Mutating an antibody against DhaM

The starting design is an antibody Fv whose loops sit across a loop, the helix after it and the nearby N-terminus of its target, DhaM, the phosphotransferase subunit of the PTS-dependent dihydroxyacetone kinase of Lactococcus lactis subsp. lactis. Every structure here is computed, and every binding outcome is a prediction from a modelled interface rather than a measurement.

Target: MTYGIVIVSHSPEIASGLKKLIREVAKNISLTAIGGLENGEIGTSFDRVMNAIEENEADNLLTFFDLGSARMNLDLVSEMTDKELTIFNVPLIEGAYTASALLEAGATFEAIKEQLEKMLIEK

Starting design: VH: QVQLQESGPGLVKPSQTLSLTCSFSGFSLTAKHSSFGWIRQPSGKGLEWLAHIDWQDTTYYNPSLKSRLTISKDTSKNQVSLKITSVTAADTAVYFCAHANHLDERIDYWGQGTLVTVSS VL: DIQMTQSTSSLSASVGDRVTITCRASQSIGKFLNWYQQKPGKAVKLLIYYASKLQSGVPSRFSGSGSGTDYTLTISSLQQEDFATYFCQQSFMYPLTFGQGTKLEIK

Folding the sequences together gives this model.
Amino acid sequence: MTYGIVIVSHSPEIASGLKKLIREVAKNISLTAIGGLENGEIGTSFDRVMNAIEENEADNLLTFFDLGSARMNLDLVSEMTDKELTIFNVPLIEGAYTASALLEAGATFEAIKEQLEKMLIEK
Amino acid sequence: QVQLQESGPGLVKPSQTLSLTCSFSGFSLTAKHSSFGWIRQPSGKGLEWLAHIDWQDTTYYNPSLKSRLTISKDTSKNQVSLKITSVTAADTAVYFCAHANHLDERIDYWGQGTLVTVSS
Amino acid sequence: DIQMTQSTSSLSASVGDRVTITCRASQSIGKFLNWYQQKPGKAVKLLIYYASKLQSGVPSRFSGSGSGTDYTLTISSLQQEDFATYFCQQSFMYPLTFGQGTKLEIK
């Protein structure tokens, strides 16, 4: 797969719940979701984010996050992975859901990117 | 200078497999964000997109024909190939190979086309 | 699938005329609309992409416009070499689909 979706949240429950919601409309996409620290507490872990990126079958990843320190880990992983990451400053739920539904429906990358650009927020 | 050259059998009998090859020059099949593929045009009719293969070997097929189509890429020969199984008279067309920008799928280079006729 | 309709299959015009060719999509395609020129015996040529962007090497007499479902290609002053068939194509979603074409003929 050329494109895939990665979800990074501070909450394991948000990550797993959002993945489940997305799978209702996007059964065939490459999707990984990670949330929380290794011990299940609230936060983000560089190692867990790196694993989610590397375990995704796609080489070009559309990435979505909830809060600013998740962005920081995505930036660091982007410098270390051979994969191409696009990190979207959009609402986590609306952005990841929209991108996943469009990818499943067969939208082109620029079409997905343009739809997400309508949702940009400061994080 | 980018050049695309189709090669095909000209005449194919019904029920056989149609094989087409496109040779690329002046362009690498691994160039980032590139797609390579095939469009056909039956006589006096419109264009029909068949398949693309991107620089990372992901394949995209027209769902109306997907069960009969196989696209492949040979980077050592700088060639992209299409096979269409179980051909009928409806597969008679001019077949174009193409290069597209994969990000937005604008088709920026086309070959001149090769006619394939399906007839007994 | 997104269907592309060019309601006019053939147009007659003279050198120097302003010509407009239309294309309609069955749903909004967000300006992901390309225009191509086809002449017998020659490779198909990309003219316009993203509704209005001129491909490198294409004369400035060609222009495109539109949004949503309705798009146009305009030739501001028709030249002898512009007599051809013109196709629109959406690049919003796979499968990629084309209009049926508009043949531009000498009057």
């Amino acid at each position: 797969m050329t494109y895939g979706i990665v979800i990074v949240s501070h909450s394991p429950e948000i990550a797993s719940g959002l993945k489940k919601l997305i799978r209702e409309v996007a059964k065939n996409i490459s999707l990984t979701a990670i949330g929380g620290l290794e011990n299940g507490e609230i936060g983000t872990s560089f190692d867990r984010v790196m694993n989610a990126i590397e375990e995704n079958e796609a080489d070009n990843l559309l990435t979505f996050f909830d809060l600013g320190s998740a962005r920081m880990n995505l930036d660091l992983v982007s410098e270390m992975t051979d994969k191409e990451l696009t990190i979207f400053n959009v609402p986590l739920i609306e952005g990841a859901y929209t991108a996943s539904a469009l990818l499943e429906a067969g939208a082109t990358f620029e079409a997905i990117k343009e739809q997400l650009e309508k949702m940009l927020i400061e994080k | 200078q980018v050049q695309l050259q189709e090669s095909g059998p000209g005449l194919v009998k019904p029920s056989q497999t149609l094989s087409l090859t496109c040779s690329f020059s002046g362009f690498s099949l691994t160039a980032k964000h590139s797609s390579f593929g095939w469009i056909r045009q039956p006589s006096g009719k419109g264009l029909e997109w068949l398949a693309h293969i991107d620089w990372q070997d992901t394949t995209y097929y027209n769902p109306s024909l997907k069960s009969r189509l196989t696209i492949s890429k040979d980077t050592s020969k700088n060639q992209v190939s299409l096979k269409i199984t179980s051909v009928t008279a409806a597969d008679t067309a001019v077949y174009f190979c193409a290069h597209a920008n994969h990000l937005d799928e604008r088709i920026d280079y086309w070959g001149q086309g090769t006619l394939v006729t399906v007839s007994s | 699938d997104i269907q592309m309709t060019q309601s006019t299959s053939s147009l007659s015009a003279s050198v120097g005329d302003r010509v407009t060719i239309t294309c309609r999509a069955s749903q909004s395609i967000g300006k992901f609309l390309n225009w191509y020129q086809q002449k017998p015996g020659k490779a198909v040529k990309l003219l316009i992409y993203y509704a209005s962007k001129l491909q490198s090497g294409v004369p400035s007499r060609f222009s495109g416009s539109g949004s949503g479902t309705d798009y146009t290609l305009t030739i501001s002053s028709l030249q002898q070499e512009d007599f051809a068939t013109y196709f629109c194509q959406q690049s919003f979603m796979y499968p990629l689909t084309f209009g049926q074409g508009t043949k531009l003929e000498i009057k």

Numbering is sequential along each chain. Antibody residues are marked heavy or light, and unmarked residues are the target's. Heavy CDR2 meets Thr2, Asp59 and Asn60, while heavy CDR3 and the light loops cover much of the stretch from Gly106 to Glu114. Each mutant is made from the template, the best design so far.

Heavy His33 grazes Glu84, and light Met93 rests on Gly106 and Ala107. After heavy H33Y and light M93L, how well does the antibody bind?

Prediction: Probably less well than before. Heavy Tyr33 only skims Asn60 and Glu84, and light Leu93 keeps Ala107 alone. Contacts lost at Thr2 and Glu114 may contribute. The template stays.

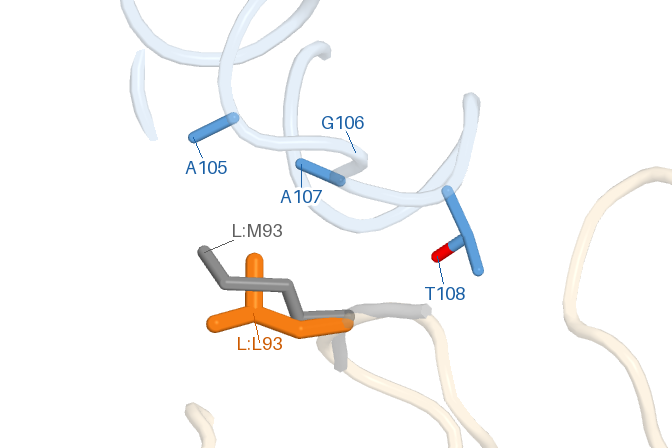
Light M93L beside target residues Ala105 to Thr108, with the old side chain gray, the new one orange and the target blue. The close-ups each come from a single predicted structure, whose polar contacts are dashed; the discussion ignores those that don't recur across predictions.

Light Tyr50 lies against Glu114 and hydrogen-bonds to it, while the backbone of light Ser91 bonds to Thr108. Is the antibody improved by light Y50R and S91T?

Prediction: It appears not; binding is about the same. Light Arg50 forms a salt bridge with Glu114, and light Thr91 keeps the backbone bond. One polar contact seems to stand in for another, and neither mutation is kept.

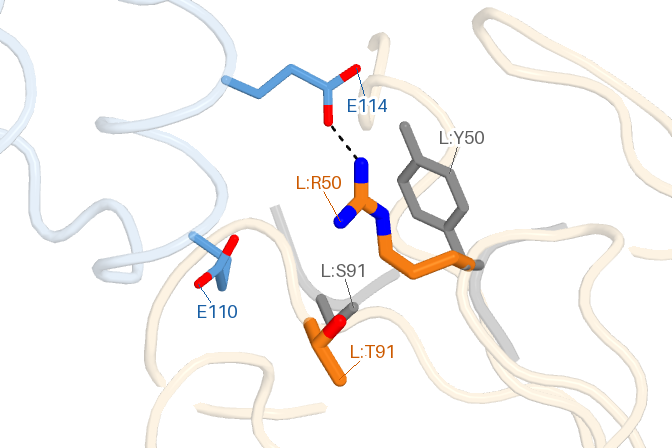
Light Y50R and S91T with target Glu110 and Glu114.

Heavy His102 leans on Tyr3, and light Gly30 just reaches Glu114. Do heavy H102Y and light G30H help, hurt or make no difference?

Prediction: They hurt badly. No reliable pose emerges, so contacts cannot explain why. Both residues grow, which makes crowding a possibility. The template stands.

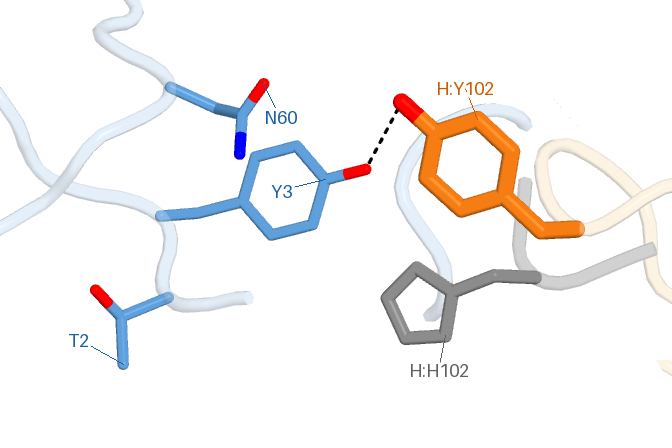
Heavy H102Y with target Thr2, Tyr3 and Asn60.

Heavy Leu103 sits against Phe109 and shares a backbone hydrogen bond with Glu110; light Met93 covers Gly106 and Ala107. How does binding fare after heavy L103E and light M93L?

Prediction: Probably far worse than before. The pose is uncertain, but a new carboxylate near Glu84 and Glu110 could well be repelled. Both mutations are dropped.

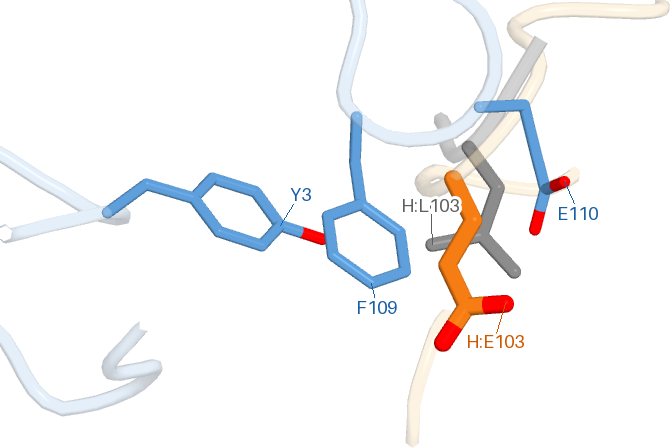
Heavy L103E with target Tyr3, Phe109 and Glu110.

Heavy Gln56 hydrogen-bonds to Asp59 and Asn60. Light Phe92 touches Ala111 and pairs its backbone with that of Thr108. Do heavy Q56S and light F92Y improve the design?

Prediction: It appears not; little changes. Heavy Ser56 bonds to the Met1 backbone instead, and its neighbours shift from Thr2 toward Met1. Light Tyr92 keeps the old contacts and adds a bond to Thr108. Gains and losses may cancel, and the template remains.

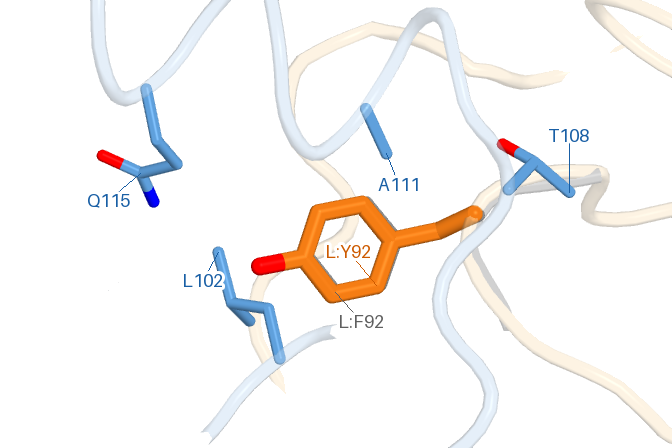
Light F92Y with target Leu102, Thr108, Ala111 and Gln115.

Light Phe32 spans Glu110, Ala111 and Glu114. Light Tyr94 lies over Gly106 and Thr108, with a backbone bond to Gly106. Are light F32H and Y94T helpful, harmful or neutral?

Prediction: Very harmful. The mutant cannot be placed with confidence and is set aside. Losing broad aromatic surfaces is a plausible cause, though their shares cannot be separated.

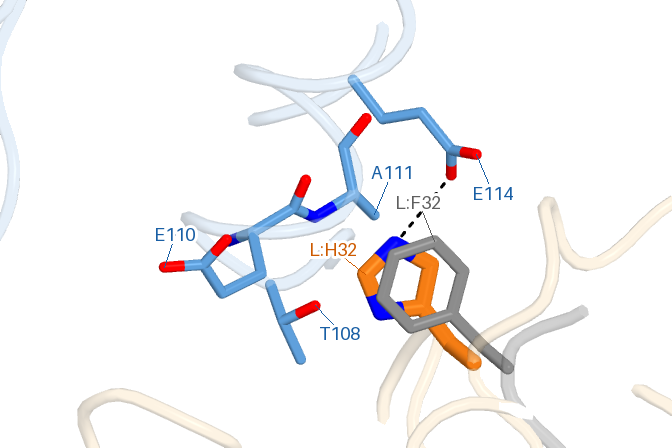
Light F32H with target Thr108, Glu110, Ala111 and Glu114.

Heavy His102 contacts Tyr3, and light Met93 contacts Gly106 and Ala107. After heavy H102A and light M93L, how well does the antibody bind?

Prediction: Probably about as well as before. Heavy Ala102 scarcely reaches Tyr3, light Leu93 holds Ala107, and several heavy-chain contacts move from Thr2 to Met1. The histidine ring seems dispensable, but the template is unchanged.

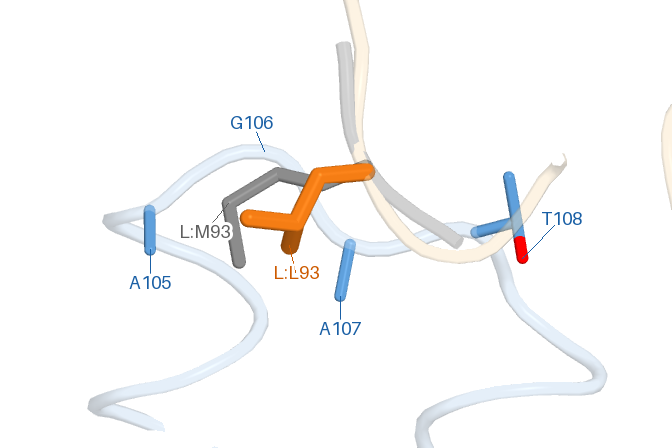
Light M93L with target residues Ala105 to Thr108.

Heavy Trp55 presses against Thr2. Is the antibody improved by heavy W55H alone?

Prediction: It appears not; binding worsens. There is no dependable pose to inspect, but the smaller, more polar ring may cover the target's N-terminus less well. Tryptophan stays.

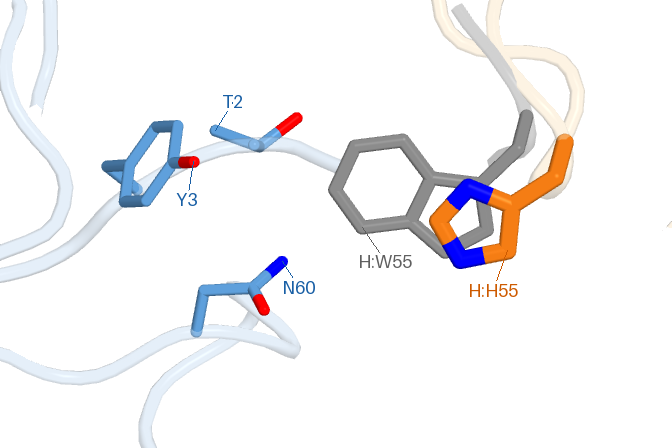
Heavy W55H with target Thr2, Tyr3 and Asn60.

Return to heavy Leu103, on Phe109 and the Glu110 backbone, and light Met93, on Gly106 and Ala107. Do heavy L103Y and light M93T help, hurt or do neither?

Prediction: They hurt. Both replacements keep their partners, and heavy Tyr103 adds packing against Glu110. The cost may lie elsewhere: heavy Lys32 loses its salt bridge to Glu84, and contacts around Thr2 rearrange. Neither is retained.

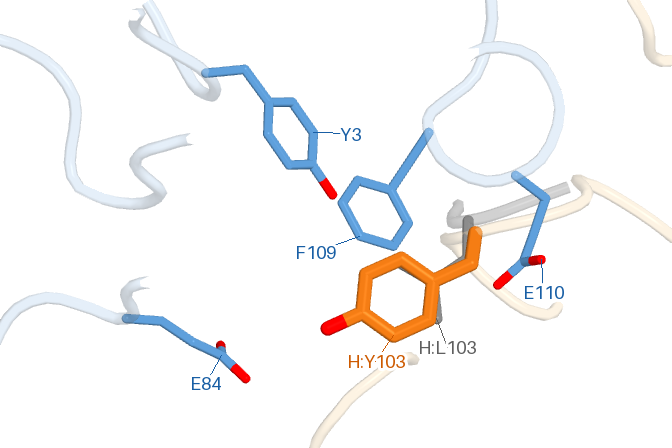
Heavy L103Y with target Tyr3, Glu84, Phe109 and Glu110.

Take the same two residues, with the same contacts. How well does the antibody bind after heavy L103R and light M93L?

Prediction: Probably better than before. Heavy Arg103 forms salt bridges with Glu84 and Glu110, still lies on Phe109, and makes backbone bonds with Phe109 and Glu110. Light Leu93 touches Ala107. A long, positive side chain between two acids plausibly outweighs both the nearby positive Lys113 and the loss of the heavy Lys32 bridge, though arginine is not tested alone. This mutant becomes the template.

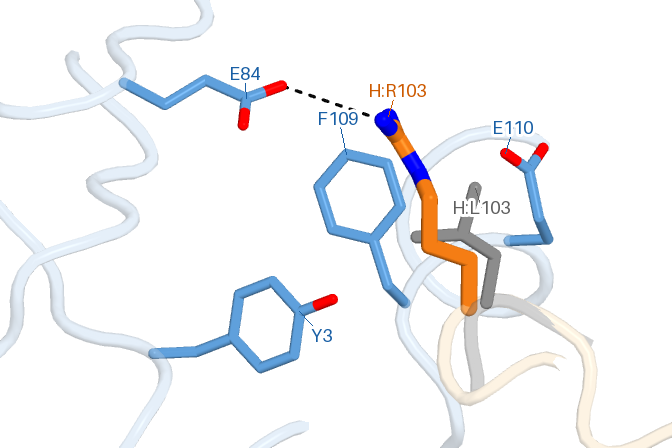
Heavy L103R with target Tyr3, Glu84, Phe109 and Glu110.

Heavy Asp104 abuts Glu110, and light Phe32 covers Glu110, Ala111 and Glu114. Do heavy D104N and light F32K improve the new template?

Prediction: It appears not; binding worsens sharply, and no trustworthy pose is found. The charge changes look suited to an acidic helix, but may not make up for the missing aromatic ring. Both are discarded.

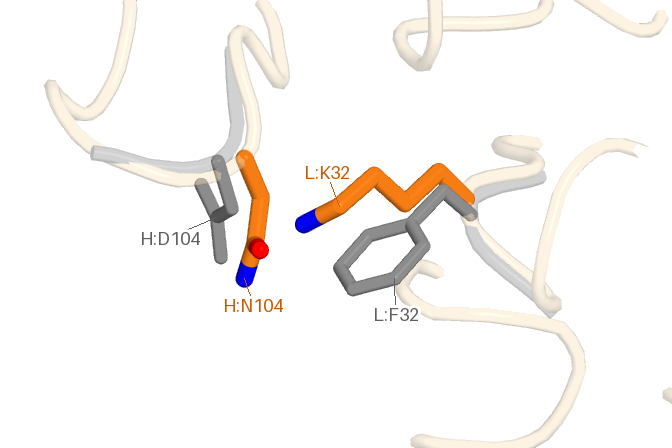
Light F32K and heavy D104N, with the old binder laid onto the new pose and no target residue close enough to draw.

Heavy Gln56 still hydrogen-bonds to Asp59 and Asn60. Does heavy Q56H help, hurt or leave things alone?

Prediction: It probably hurts, though some doubt remains. Heavy His56 bonds to Asp59 and nestles against it and Thr2, but loses Asn60. The flexible amide may serve both partners better, and glutamine stays.

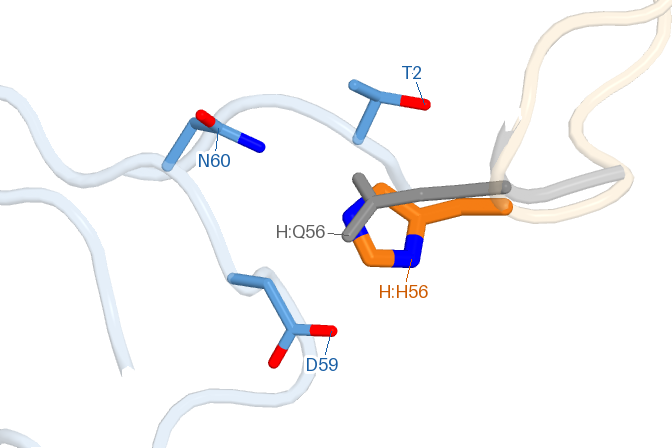
Heavy Q56H with target Thr2, Asp59 and Asn60.

Heavy His102 rests on Tyr3, and light Gly30 brushes Glu114. How does binding compare after heavy H102A and light G30S?

Prediction: Probably slightly better than before. Heavy Ala102 hardly meets Tyr3, and light Ser30 only skirts Glu114 and Gln115. Elsewhere heavy Thr58 gains packing on Thr2 while other contacts slip, so the interface does not clearly explain the gain. Both mutations join the template.

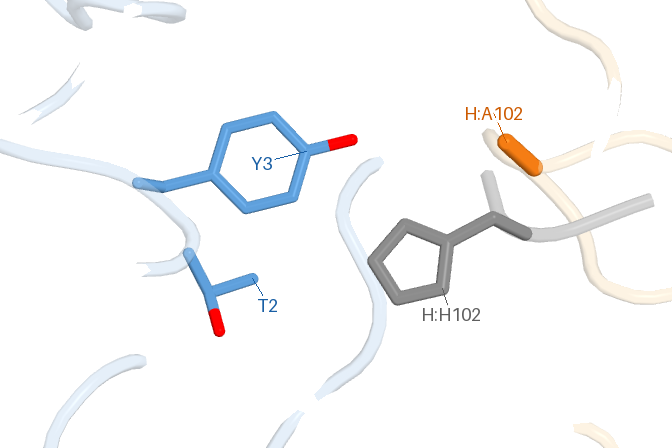
Heavy H102A with target Thr2 and Tyr3.

Heavy Glu105 lies against Thr108. Is the antibody improved by heavy E105M?

Prediction: It appears so. Heavy Met105 also lies on Thr108, while heavy Asp54 and Trp55 settle against Thr2 and heavy Gln56 regains its bond to Asp59. Heavy Thr58 and light Tyr94 give up some packing. Methionine probably fills the spot without burying a charge near an acidic surface. It is carried forward.

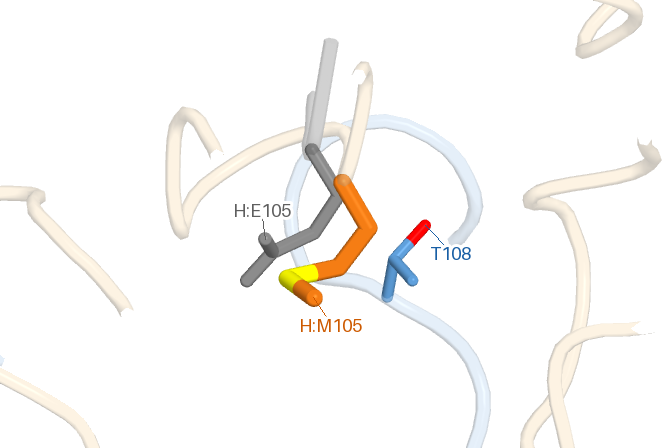
Heavy E105M with target Thr108.

Heavy Gln56 bonds to Asp59 and Asn60, and light Ser30 now hydrogen-bonds to Gln115. Are heavy Q56T and light S30R helpful, harmful or neutral?

Prediction: Harmful. Heavy Thr56 bonds to Thr2 instead. Light Arg30 gains a salt bridge with Glu114 but approaches the positive Lys118, and heavy Arg103 loses Glu84. The new bridge seems too little to repay these costs, so the template holds.

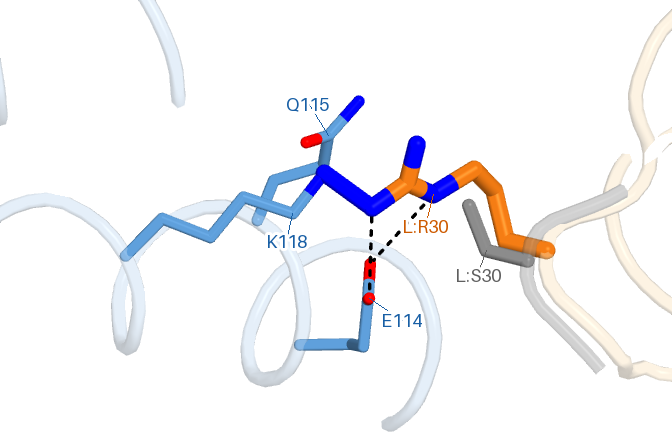
Light S30R with target Glu114, Gln115 and Lys118.

The best design therefore carries heavy H102A, L103R and E105M with light G30S and M93L. It is predicted to bind far better than the start, with a confidently modelled interface.

Final design: VH: QVQLQESGPGLVKPSQTLSLTCSFSGFSLTAKHSSFGWIRQPSGKGLEWLAHIDWQDTTYYNPSLKSRLTISKDTSKNQVSLKITSVTAADTAVYFCAHANARDMRIDYWGQGTLVTVSS VL: DIQMTQSTSSLSASVGDRVTITCRASQSISKFLNWYQQKPGKAVKLLIYYASKLQSGVPSRFSGSGSGTDYTLTISSLQQEDFATYFCQQSFLYPLTFGQGTKLEIK

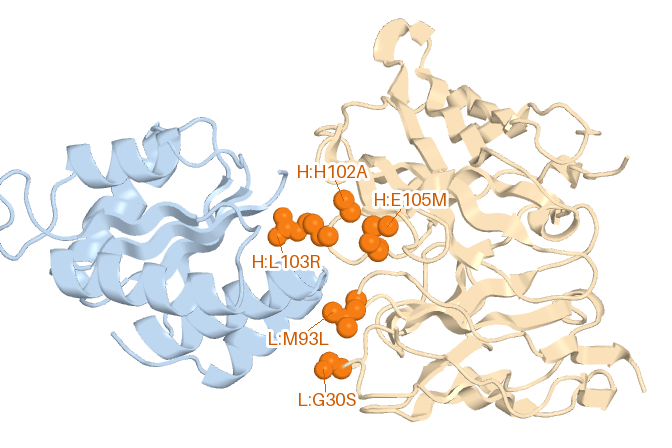
The final complex, with the target pale blue, the antibody pale orange and the side chains that differ from the start as orange spheres.

What, then, does this target want? The predictions favor backbone hydrogen bonds along Gly106 to Glu110, made by light 91, 92 and 94 and heavy 103. Around these they favor arginine at heavy 103, reaching Glu84 and Glu110, and an uncharged, flexible methionine at heavy 105 against Thr108. Small residues do well enough at heavy 102 and light 30, as does leucine at light 93.

They also favor keeping tryptophan at heavy 55, glutamine at heavy 56 and, judging from paired mutations, the aromatic rings at light 32 and 94. With that same caution, they argue against glutamate or tyrosine at heavy 103 and added bulk at heavy 102 or light 30. Positive charge alone is no recipe: it seems to pay where it reaches acidic partners while preserving the packing already there.